The target is a TsetseEP domain-containing protein from the stable fly, Stomoxys calcitrans; the sequence used here may be a single domain of it.

The binding site is mostly helical and rich in aromatic and aliphatic side chains. A 64-residue minibinder with three helices meets it mainly through the second and third. All structures and outcomes here are computed predictions about the interface, not measurements.

Target sequence: MVVGRTMPQAIINYLIFTVAVSGICRCQAFLLTRTNLECFDDYREKQNANTLLYMDSHLACESVVRKRSKLKVLHSKQDIDVELEKWLLAKATEEMCSNMKACSTIEDHGPFFRCYSTTAMQGAHTSLGMHFNASAVAIELNDDLGEDQKDVMRCTLQARQKFTDDWIDIYRQLLRCLDSI

Starting binder: YKEELEKKKEELLEKGRELKKDKDSLFEMILLFLDMAVLGELYISNGAVEEAYEAIKEFISIFS

Predicted starting complex, target first:
Amino acid sequence: MVVGRTMPQAIINYLIFTVAVSGICRCQAFLLTRTNLECFDDYREKQNANTLLYMDSHLACESVVRKRSKLKVLHSKQDIDVELEKWLLAKATEEMCSNMKACSTIEDHGPFFRCYSTTAMQGAHTSLGMHFNASAVAIELNDDLGEDQKDVMRCTLQARQKFTDDWIDIYRQLLRCLDSI
Amino acid sequence: YKEELEKKKEELLEKGRELKKDKDSLFEMILLFLDMAVLGELYISNGAVEEAYEAIKEFISIFS
């Protein structure tokens, strides 16, 4: 499990994407109906809020660690958890890529896009869910971690899980909004 | 408008190429797949269904 330092970069990437999507929607106001524009604006606002909530939750987890670790060191080698996490990432990536390649055989544009959208959403939900569950087990089984360290890792993992679940739900809300037009 | 959609498409394709280099970020890759889906919805909302089709096929080809 990669600790702490990758979260700020991931947050920065998502904020940049969310702002870019918002810019696209604004520039396309002339081309979109008002109802479509409203759906994309709502999506943008909810994802921005979701990202900010994740940032706050993650920092709260790290703040607890910083106070405790000033007395004793959080150093470490995360050997067995890192290898399990890499294996799970590779399996999830292979499964998602394979499922999306299967969509590529669909020549009708509408069904192709529905296949891709459904595969991405369901694959994300299933693959990330399996990853979060395995990571939770790996945290509990790691005998090299103290309970304070495990508490921080549990906190961070739960924040990522909520962020991911909400991200997917907000995407589903966008699809429902577009369908109701 | 259409030029901005093409610019966004190229940004997402470039991110896909970076993630293909095995940066150990399942989290970022999954969100990128969903971002491509949103880009497709933007194209389709503008009546550009073929452009959505082509952009997503090009993205999938990165992971071949």
């Amino acid at each position: 499990m990669v600790v702490g330092r990758t979260m700020p970069q991931a947050i920065i990437n998502y904020l940049i994407f969310t702002v870019a999507v918002s810019g696209i929607c604004r520039c396309q106001a002339f081309l979109l109906t008002r109802t479509n524009l409203e759906c994309f604006d709502d999506y943008r606002e909810k994802q921005n809020a979701n990202t900010l909530l994740y940032m706050d939750s993650h920092l709260a987890c790290e703040s607890v660690v910083r106070k405790r670790s000033k007395l004793k060191v959080l150093h470490s080698k995360q050997d067995i958890d890192v290898e399990l996490e890499k294996w799970l990432l590779a399996k999830a990536t292979e499964e998602m890529c394979s499922n999306m390649k299967a969509c590529s055989t669909i020549e009708d544009h509408g069904p192709f896009f529905r296949c891709y959208s459904t595969t991405a959403m369901q694959g994300a939900h299933t693959s990330l869910g399996m990853h979060f569950n395995a990571s939770a087990v790996a945290i509990e089984l790691n005998d090299d971690l103290g309970e304070d360290q495990k508490d921080v890792m549990r906190c961070t993992l739960q924040a990522r899980q909520k962020f991911t679940d909400d991200w997917i739900d907000i995407y589903r809300q966008l699809l429902r909004c577009l369908d109701s037009i | 408008y259409k030029e901005e959609l093409e610019k966004k498409k190229e940004e997402l394709l470039e991110k896909g190429r970076e993630l293909k280099k095995d940066k150990d970020s399942l989290f970022e890759m999954i969100l990128l797949f969903l971002d491509m889906a949103v880009l497709g919805e933007l194209y389709i909302s503008n009546g550009a269904v073929e452009e959505a089709y082509e952009a997503i096929k090009e993205f999938i080809s990165i992971f071949s």

Each variant carries one or more replacements in the binder and is compared with the parent, the best design up to that point.

## L26F

L26F enlarges the binder's Leu26, which rests against target Leu89 from helix 2. Is this variant worth pursuing for binding? Not on the prediction, which is essentially unchanged, so the parent stays.

Phe26 keeps target Leu89 and also reaches Ala92, Thr93, Ser127 and Leu128. Meanwhile, the binder's Tyr1, Asp35 and Leu42 lose contacts, which may offset the wider packing.

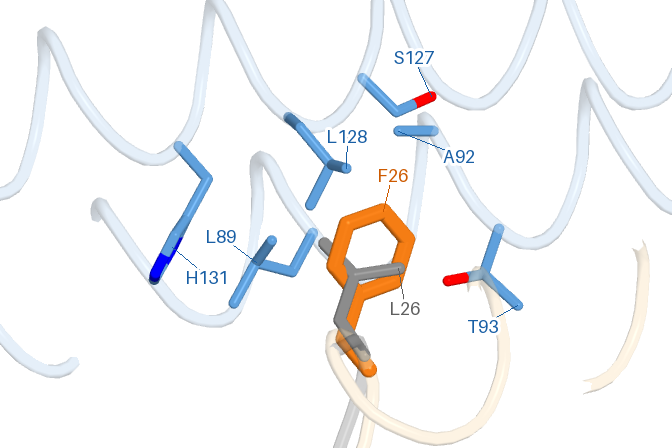
L26F beside target Leu89, Ala92, Thr93, Ser127 and Leu128, with the old side chain gray, the new one orange and target residues blue. Here and below, any dashes link polar atoms that lie close in one sampled model; the text follows the consensus of the predictions, so the two can differ.

## G40N

G40N adds a polar side chain at the binder's Gly40, which only grazes target Phe113 from helix 2. Does it make the binder stickier? No, it is predicted to be less sticky, and the parent is kept.

No reliable pose emerges, so the new contacts are unknown. Glycine may leave room for close helix packing that an amide side chain would crowd.

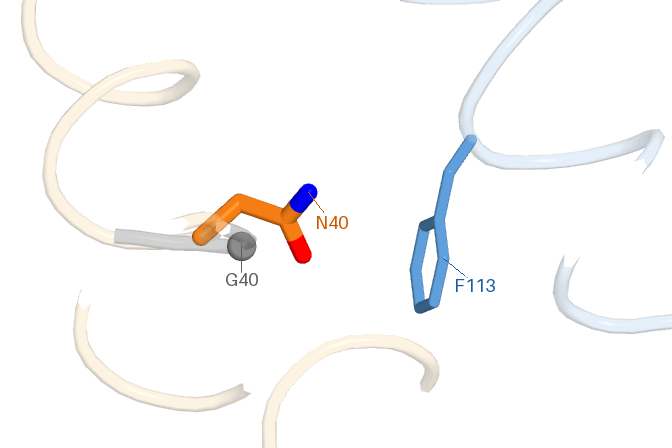
G40N with target Phe113.

## L42M+S45K

L42M+S45K alters the end of helix 2, where the binder's Leu42 touches target Ile24 and Phe40, and its Ser45 brushes target Leu32, Asn36, Phe40 and Leu178. Is it true that the pair would leave binding unaffected? Yes, predicted binding is about the same, and neither replacement is kept.

Met42 holds target Phe40 but loses Ile24, while Lys45 lies against target Asn36, Phe40 and Leu178. The binder's Asp35 also leaves target Phe17. Gains and losses may cancel, though this variant cannot separate them.

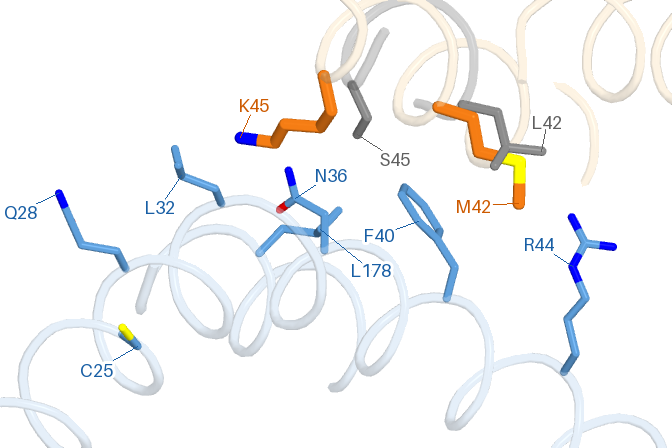
L42M+S45K among target residues including Leu32, Asn36, Phe40 and Leu178.

## D35F

D35F puts an aromatic ring in place of the binder's Asp35, which contacts target Phe17 from the middle of helix 2. Could it cost the binder some grip? Yes, the modelled grip loosens sharply, and the parent remains.

The variant has no dependable pose. Pairing two rings looks attractive, but the larger side chain may not fit, or the carboxylate may have a role that the contacts do not reveal.

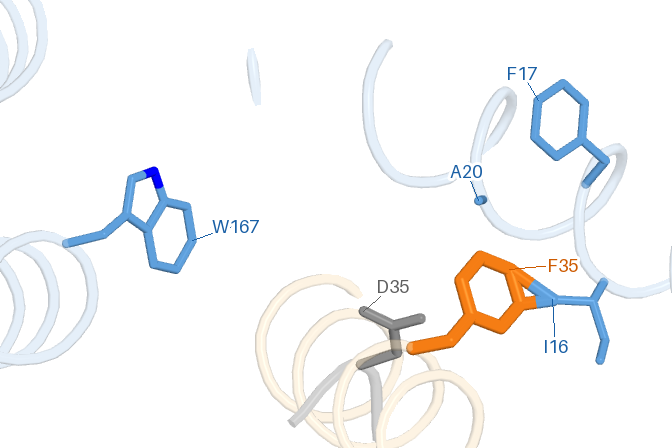
D35F with target Ile16, Phe17, Ala20 and Trp167.

## E4V

E4V removes a charge from helix 1, where the binder's Glu4 touches target Cys27. How does it change affinity? The prediction leaves it about where it was, so the parent stands.

Val4 finds no lasting partner on the target, and the binder's Leu42, Asn46 and Lys57 each lose an interaction. The Cys27 contact therefore seems dispensable.

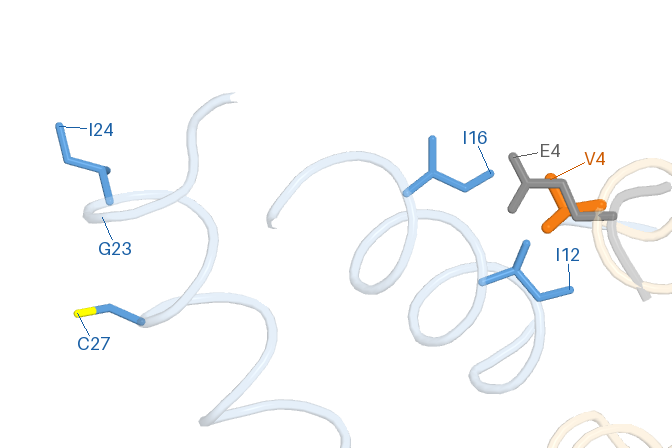
E4V near target Gly23, Ile24 and Cys27.

## L26S

L26S makes the binder's Leu26, the neighbor of target Leu89, small and polar. Does it favor or disfavor binding? Neither, in the model, and the parent is retained.

Ser26 still touches target Leu89, and the binder's Tyr1, Asp35 and Leu42 lose the same contacts as with L26F. Since large and small side chains fare alike, position 26 probably contributes little in this parent.

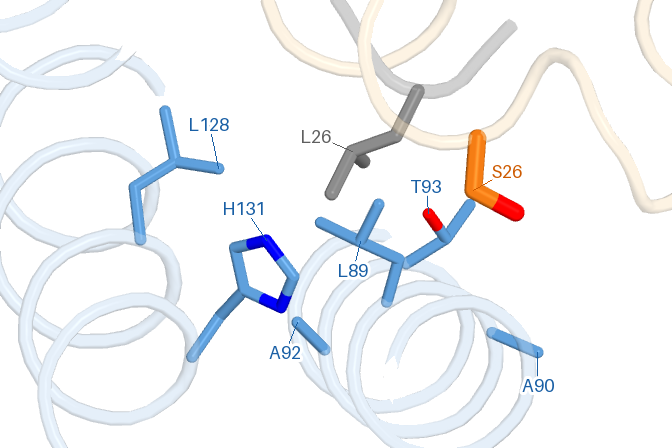
L26S near target Leu89, Ala92 and Thr93.

## D35W+A37Y

D35W+A37Y adds two large rings to helix 2, replacing the binder's Asp35, against target Phe17, and its Ala37, against target Tyr116 and Tyr171. Is the variant worth pursuing? No, it is predicted to bind far worse and is dropped.

It cannot be placed on the target with confidence. Tyrosine may overfill the space that alanine occupies, but D35F was already damaging alone, so the loss cannot be assigned to either replacement.

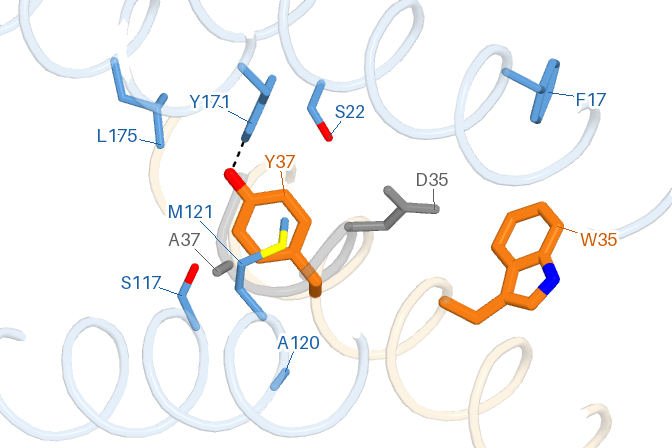
D35W+A37Y among target residues including Phe17, Ala120, Met121 and Tyr171.

## L34Y+F59R

L34Y+F59R changes the binder's Leu34, nestled against target Ala120, Met121 and Tyr171, and its Phe59 in helix 3, which just brushes target Tyr116. Does this make the binder stickier? No, the model makes it much less sticky, and the parent is unchanged.

No trustworthy pose results. Tyr34 could crowd a hydrophobic pocket, and Arg59 could disturb the binder's own packing; either or both may be responsible.

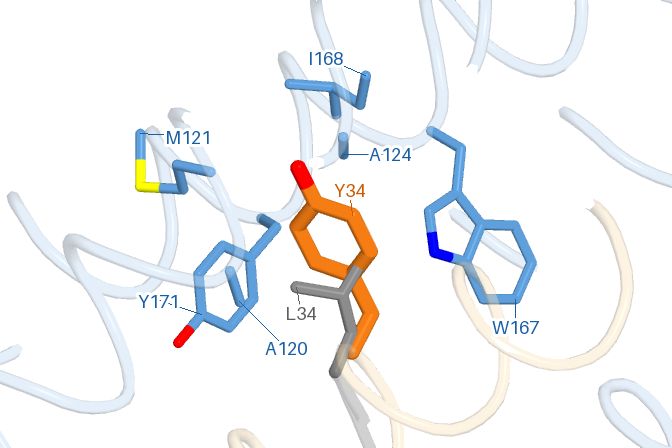
L34Y with target Ala120, Met121, Ala124, Trp167, Ile168 and Tyr171.

## V38L

V38L lengthens the binder's Val38, which sits against target Tyr43, Tyr171 and Leu174 from helix 2. Would binding be unaffected? No, it is predicted to drop steeply, so valine stays.

The model settles on no convincing pose. Both side chains are hydrophobic, which points to shape: the pocket probably fits compact valine too closely to accept leucine's longer reach.

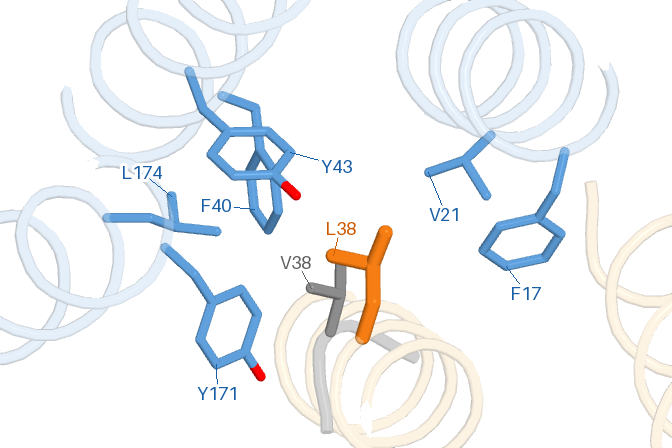
V38L surrounded by target Phe17, Val21, Phe40, Tyr43, Tyr171 and Leu174.

## F27Y+M29R

F27Y+M29R acts early in helix 2, where the binder's Phe27 contacts target Phe163 and its Met29 contacts target Thr93. Could the pair cost some grip? No, the predicted grip tightens, and this variant becomes the parent.

The pose shifts. Tyr27 lies against target Leu128, His131, Phe132, Arg160 and Thr164, and hydrogen-bonds to Thr164, while Arg29 only skims Thr93. The binder's Leu26 and Ile30 gain target Ser127 and its Leu34 gains Trp167, although its Tyr1, Asp35 and Leu42 lose contacts. A ring with a hydroxyl plausibly suits this partly polar patch, but neither replacement is tested alone, so the credit belongs to the pair.

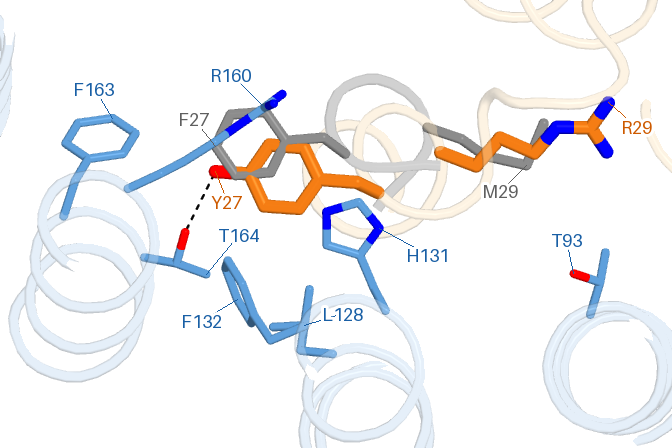
F27Y+M29R with target Thr93, Leu128, His131, Phe132, Arg160, Phe163 and Thr164.

## L26F revisited

L26F is now made in the new parent, where the binder's Leu26 touches target Thr93 and Ser127. How does it change affinity here? It lowers the predicted affinity, and leucine is kept.

Phe26 contacts target Leu89, Ala90 and Thr93 in a shifted pose. Helix 1 gains contacts, but the binder's Tyr27 loses its packing on target His131, Phe132 and Thr164. A ring that was harmless earlier now seems to unseat its neighbor.

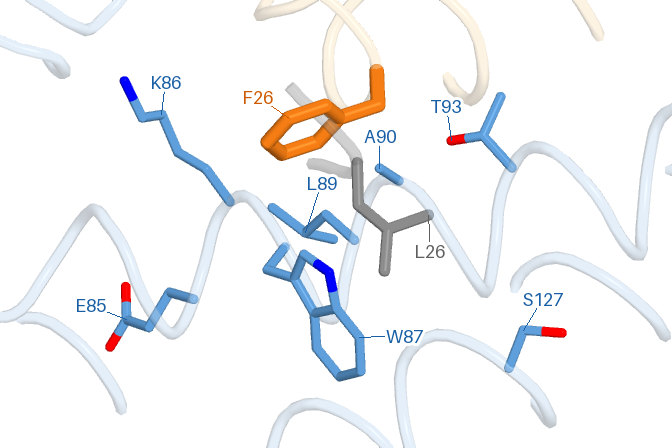
L26F near target Leu89, Ala90, Thr93 and Ser127.

## D35S

D35S shortens and neutralizes the binder's Asp35, which in this parent lies against target Trp167. Does it favor or disfavor binding? It disfavors binding in the model, and the parent stays.

Ser35 scarcely reaches Trp167, and the pose moves. Despite some gains elsewhere, the binder's Leu31, Val38 and Glu41 lose target Trp167, Leu174 and Phe40, respectively. Excess bulk cannot explain this loss, so aspartate's particular shape or charge may help seat the helix.

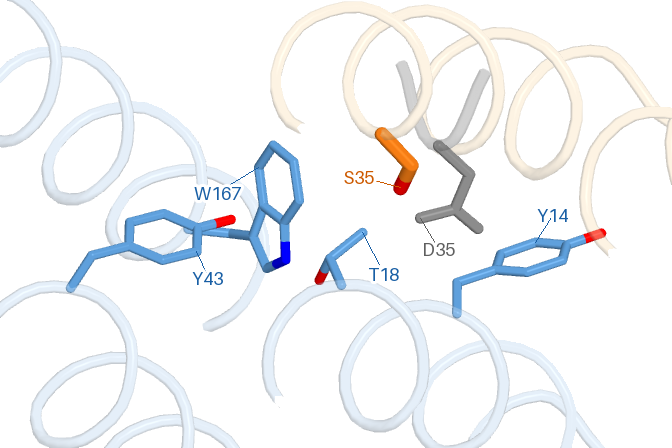
D35S with target Tyr14, Thr18, Tyr43 and Trp167.

## Y1M

Y1M replaces the binder's first residue, Tyr1, which has no consistent target contact in this parent. Is the variant worth pursuing? Yes, it is predicted to bind better and becomes the parent.

Met1 has no consistent contact either, and the binder's Lys57 loses its hydrogen bond to the backbone of target Ser104. The contacts do not explain the gain.

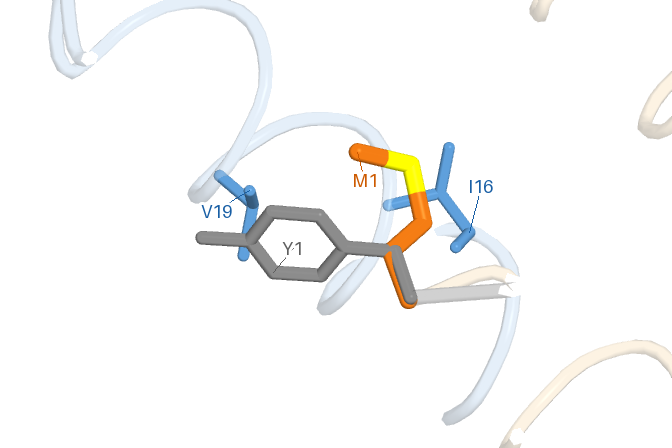
Y1M near target Ile16 and Val19, with the old binder laid onto the new pose.

## L42M

L42M is made alone this time, at the binder's Leu42, which rests on target Phe40. Does it make the binder stickier? No, predicted stickiness falls, so the parent is retained.

Met42 still touches Phe40, but the pose shifts and the binder's Leu26 loses target Ser127. Flexible methionine may brace the helix less well than branched leucine. Its earlier neutral result came with S45K and another parent, so the cost may depend on context.

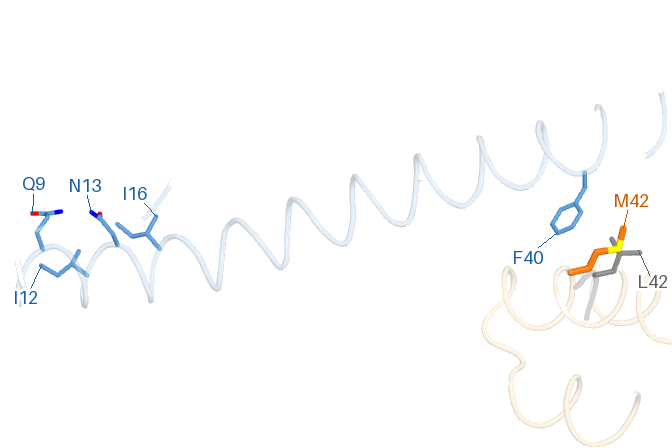
L42M with target Gln9, Ile12, Asn13, Ile16 and Phe40.

## V49T

V49T swaps a methyl group for a hydroxyl at the binder's Val49, which meets target His109 and Phe113 from helix 3. Is it true that binding would be unaffected? No, predicted binding rises, and the variant becomes the parent.

Thr49 keeps the same partners, so the contacts offer no clear reason. Threonine preserves valine's branched shape, and its polarity may be more comfortable beside histidine.

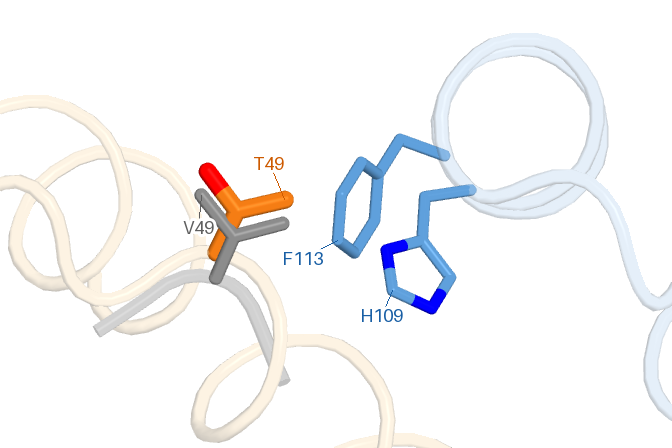
V49T with target His109 and Phe113.

## D35F revisited

D35F is made in the current parent, with the binder's Asp35 against target Trp167. Could it cost some grip here? Yes, the predicted grip is far looser, and aspartate stays.

This time there is a pose, with Phe35 on Trp167. Some neighbors gain contacts, but the binder's Leu26, Ile30 and Val38 lose target Ser127, Met96 and Tyr43, respectively. As with serine, removing aspartate appears to disturb packing along helix 2.

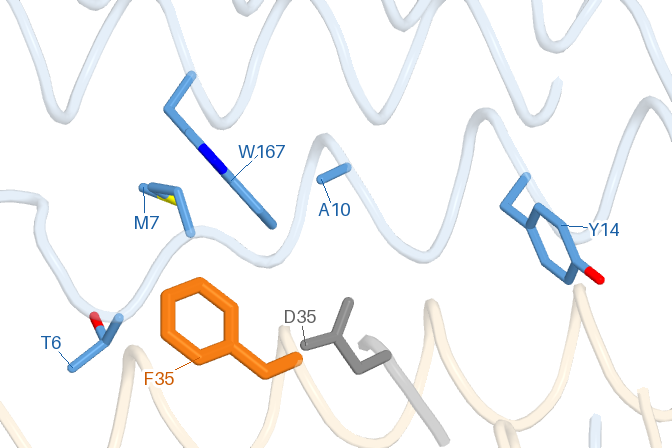
D35F near target Ala10, Tyr14 and Trp167.

## What this target wants

The best design overall carries Y1M+F27Y+M29R+V49T. It is predicted to bind far better than the starting binder, with a confidently modelled interface.

Final binder: MKEELEKKKEELLEKGRELKKDKDSLYERILLFLDMAVLGELYISNGATEEAYEAIKEFISIFS

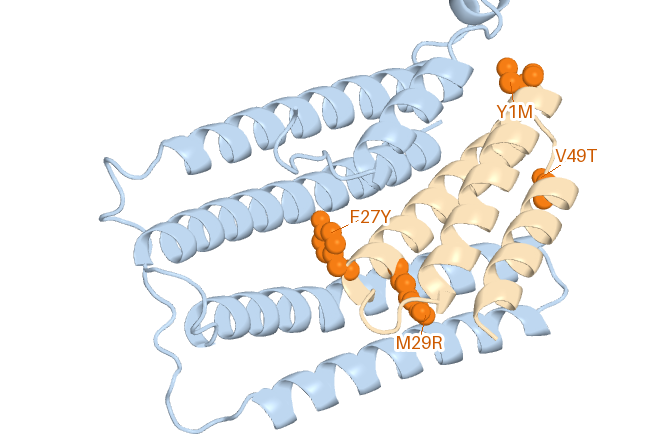
The final complex, with the target pale blue, the binder pale orange and side chains that differ from the start as orange spheres.

The predictions favor a closely fitted, largely hydrophobic helix 2. The binder's Ile30 and Phe33 cover target Met96, while its Leu34, Ala37 and Val38 gather around target Tyr171. On helix 3, the binder's Tyr53, Ile56 and Ile60 cover target Phe112. Several of these positions are never varied, so their importance is inferred from contacts.

Toward the ends of this surface, the predictions favor some polarity: the binder's Tyr27, introduced with Arg29, hydrogen-bonds to target Thr164, and its Thr49 sits beside target His109. Met1 is also favored, for unclear reasons, while valine at binder position 4 makes little difference.

The predictions argue for keeping the binder's Asp35, compact Val38, tiny Gly40 and branched Leu42, and for avoiding phenylalanine at 26 once Tyr27 and Arg29 are present. Large rings at 34 and 37 are suspect, though tested only in pairs. Above all, they disfavor extra bulk in the middle of helix 2, even where it looks like a good match for the target's aromatic surface.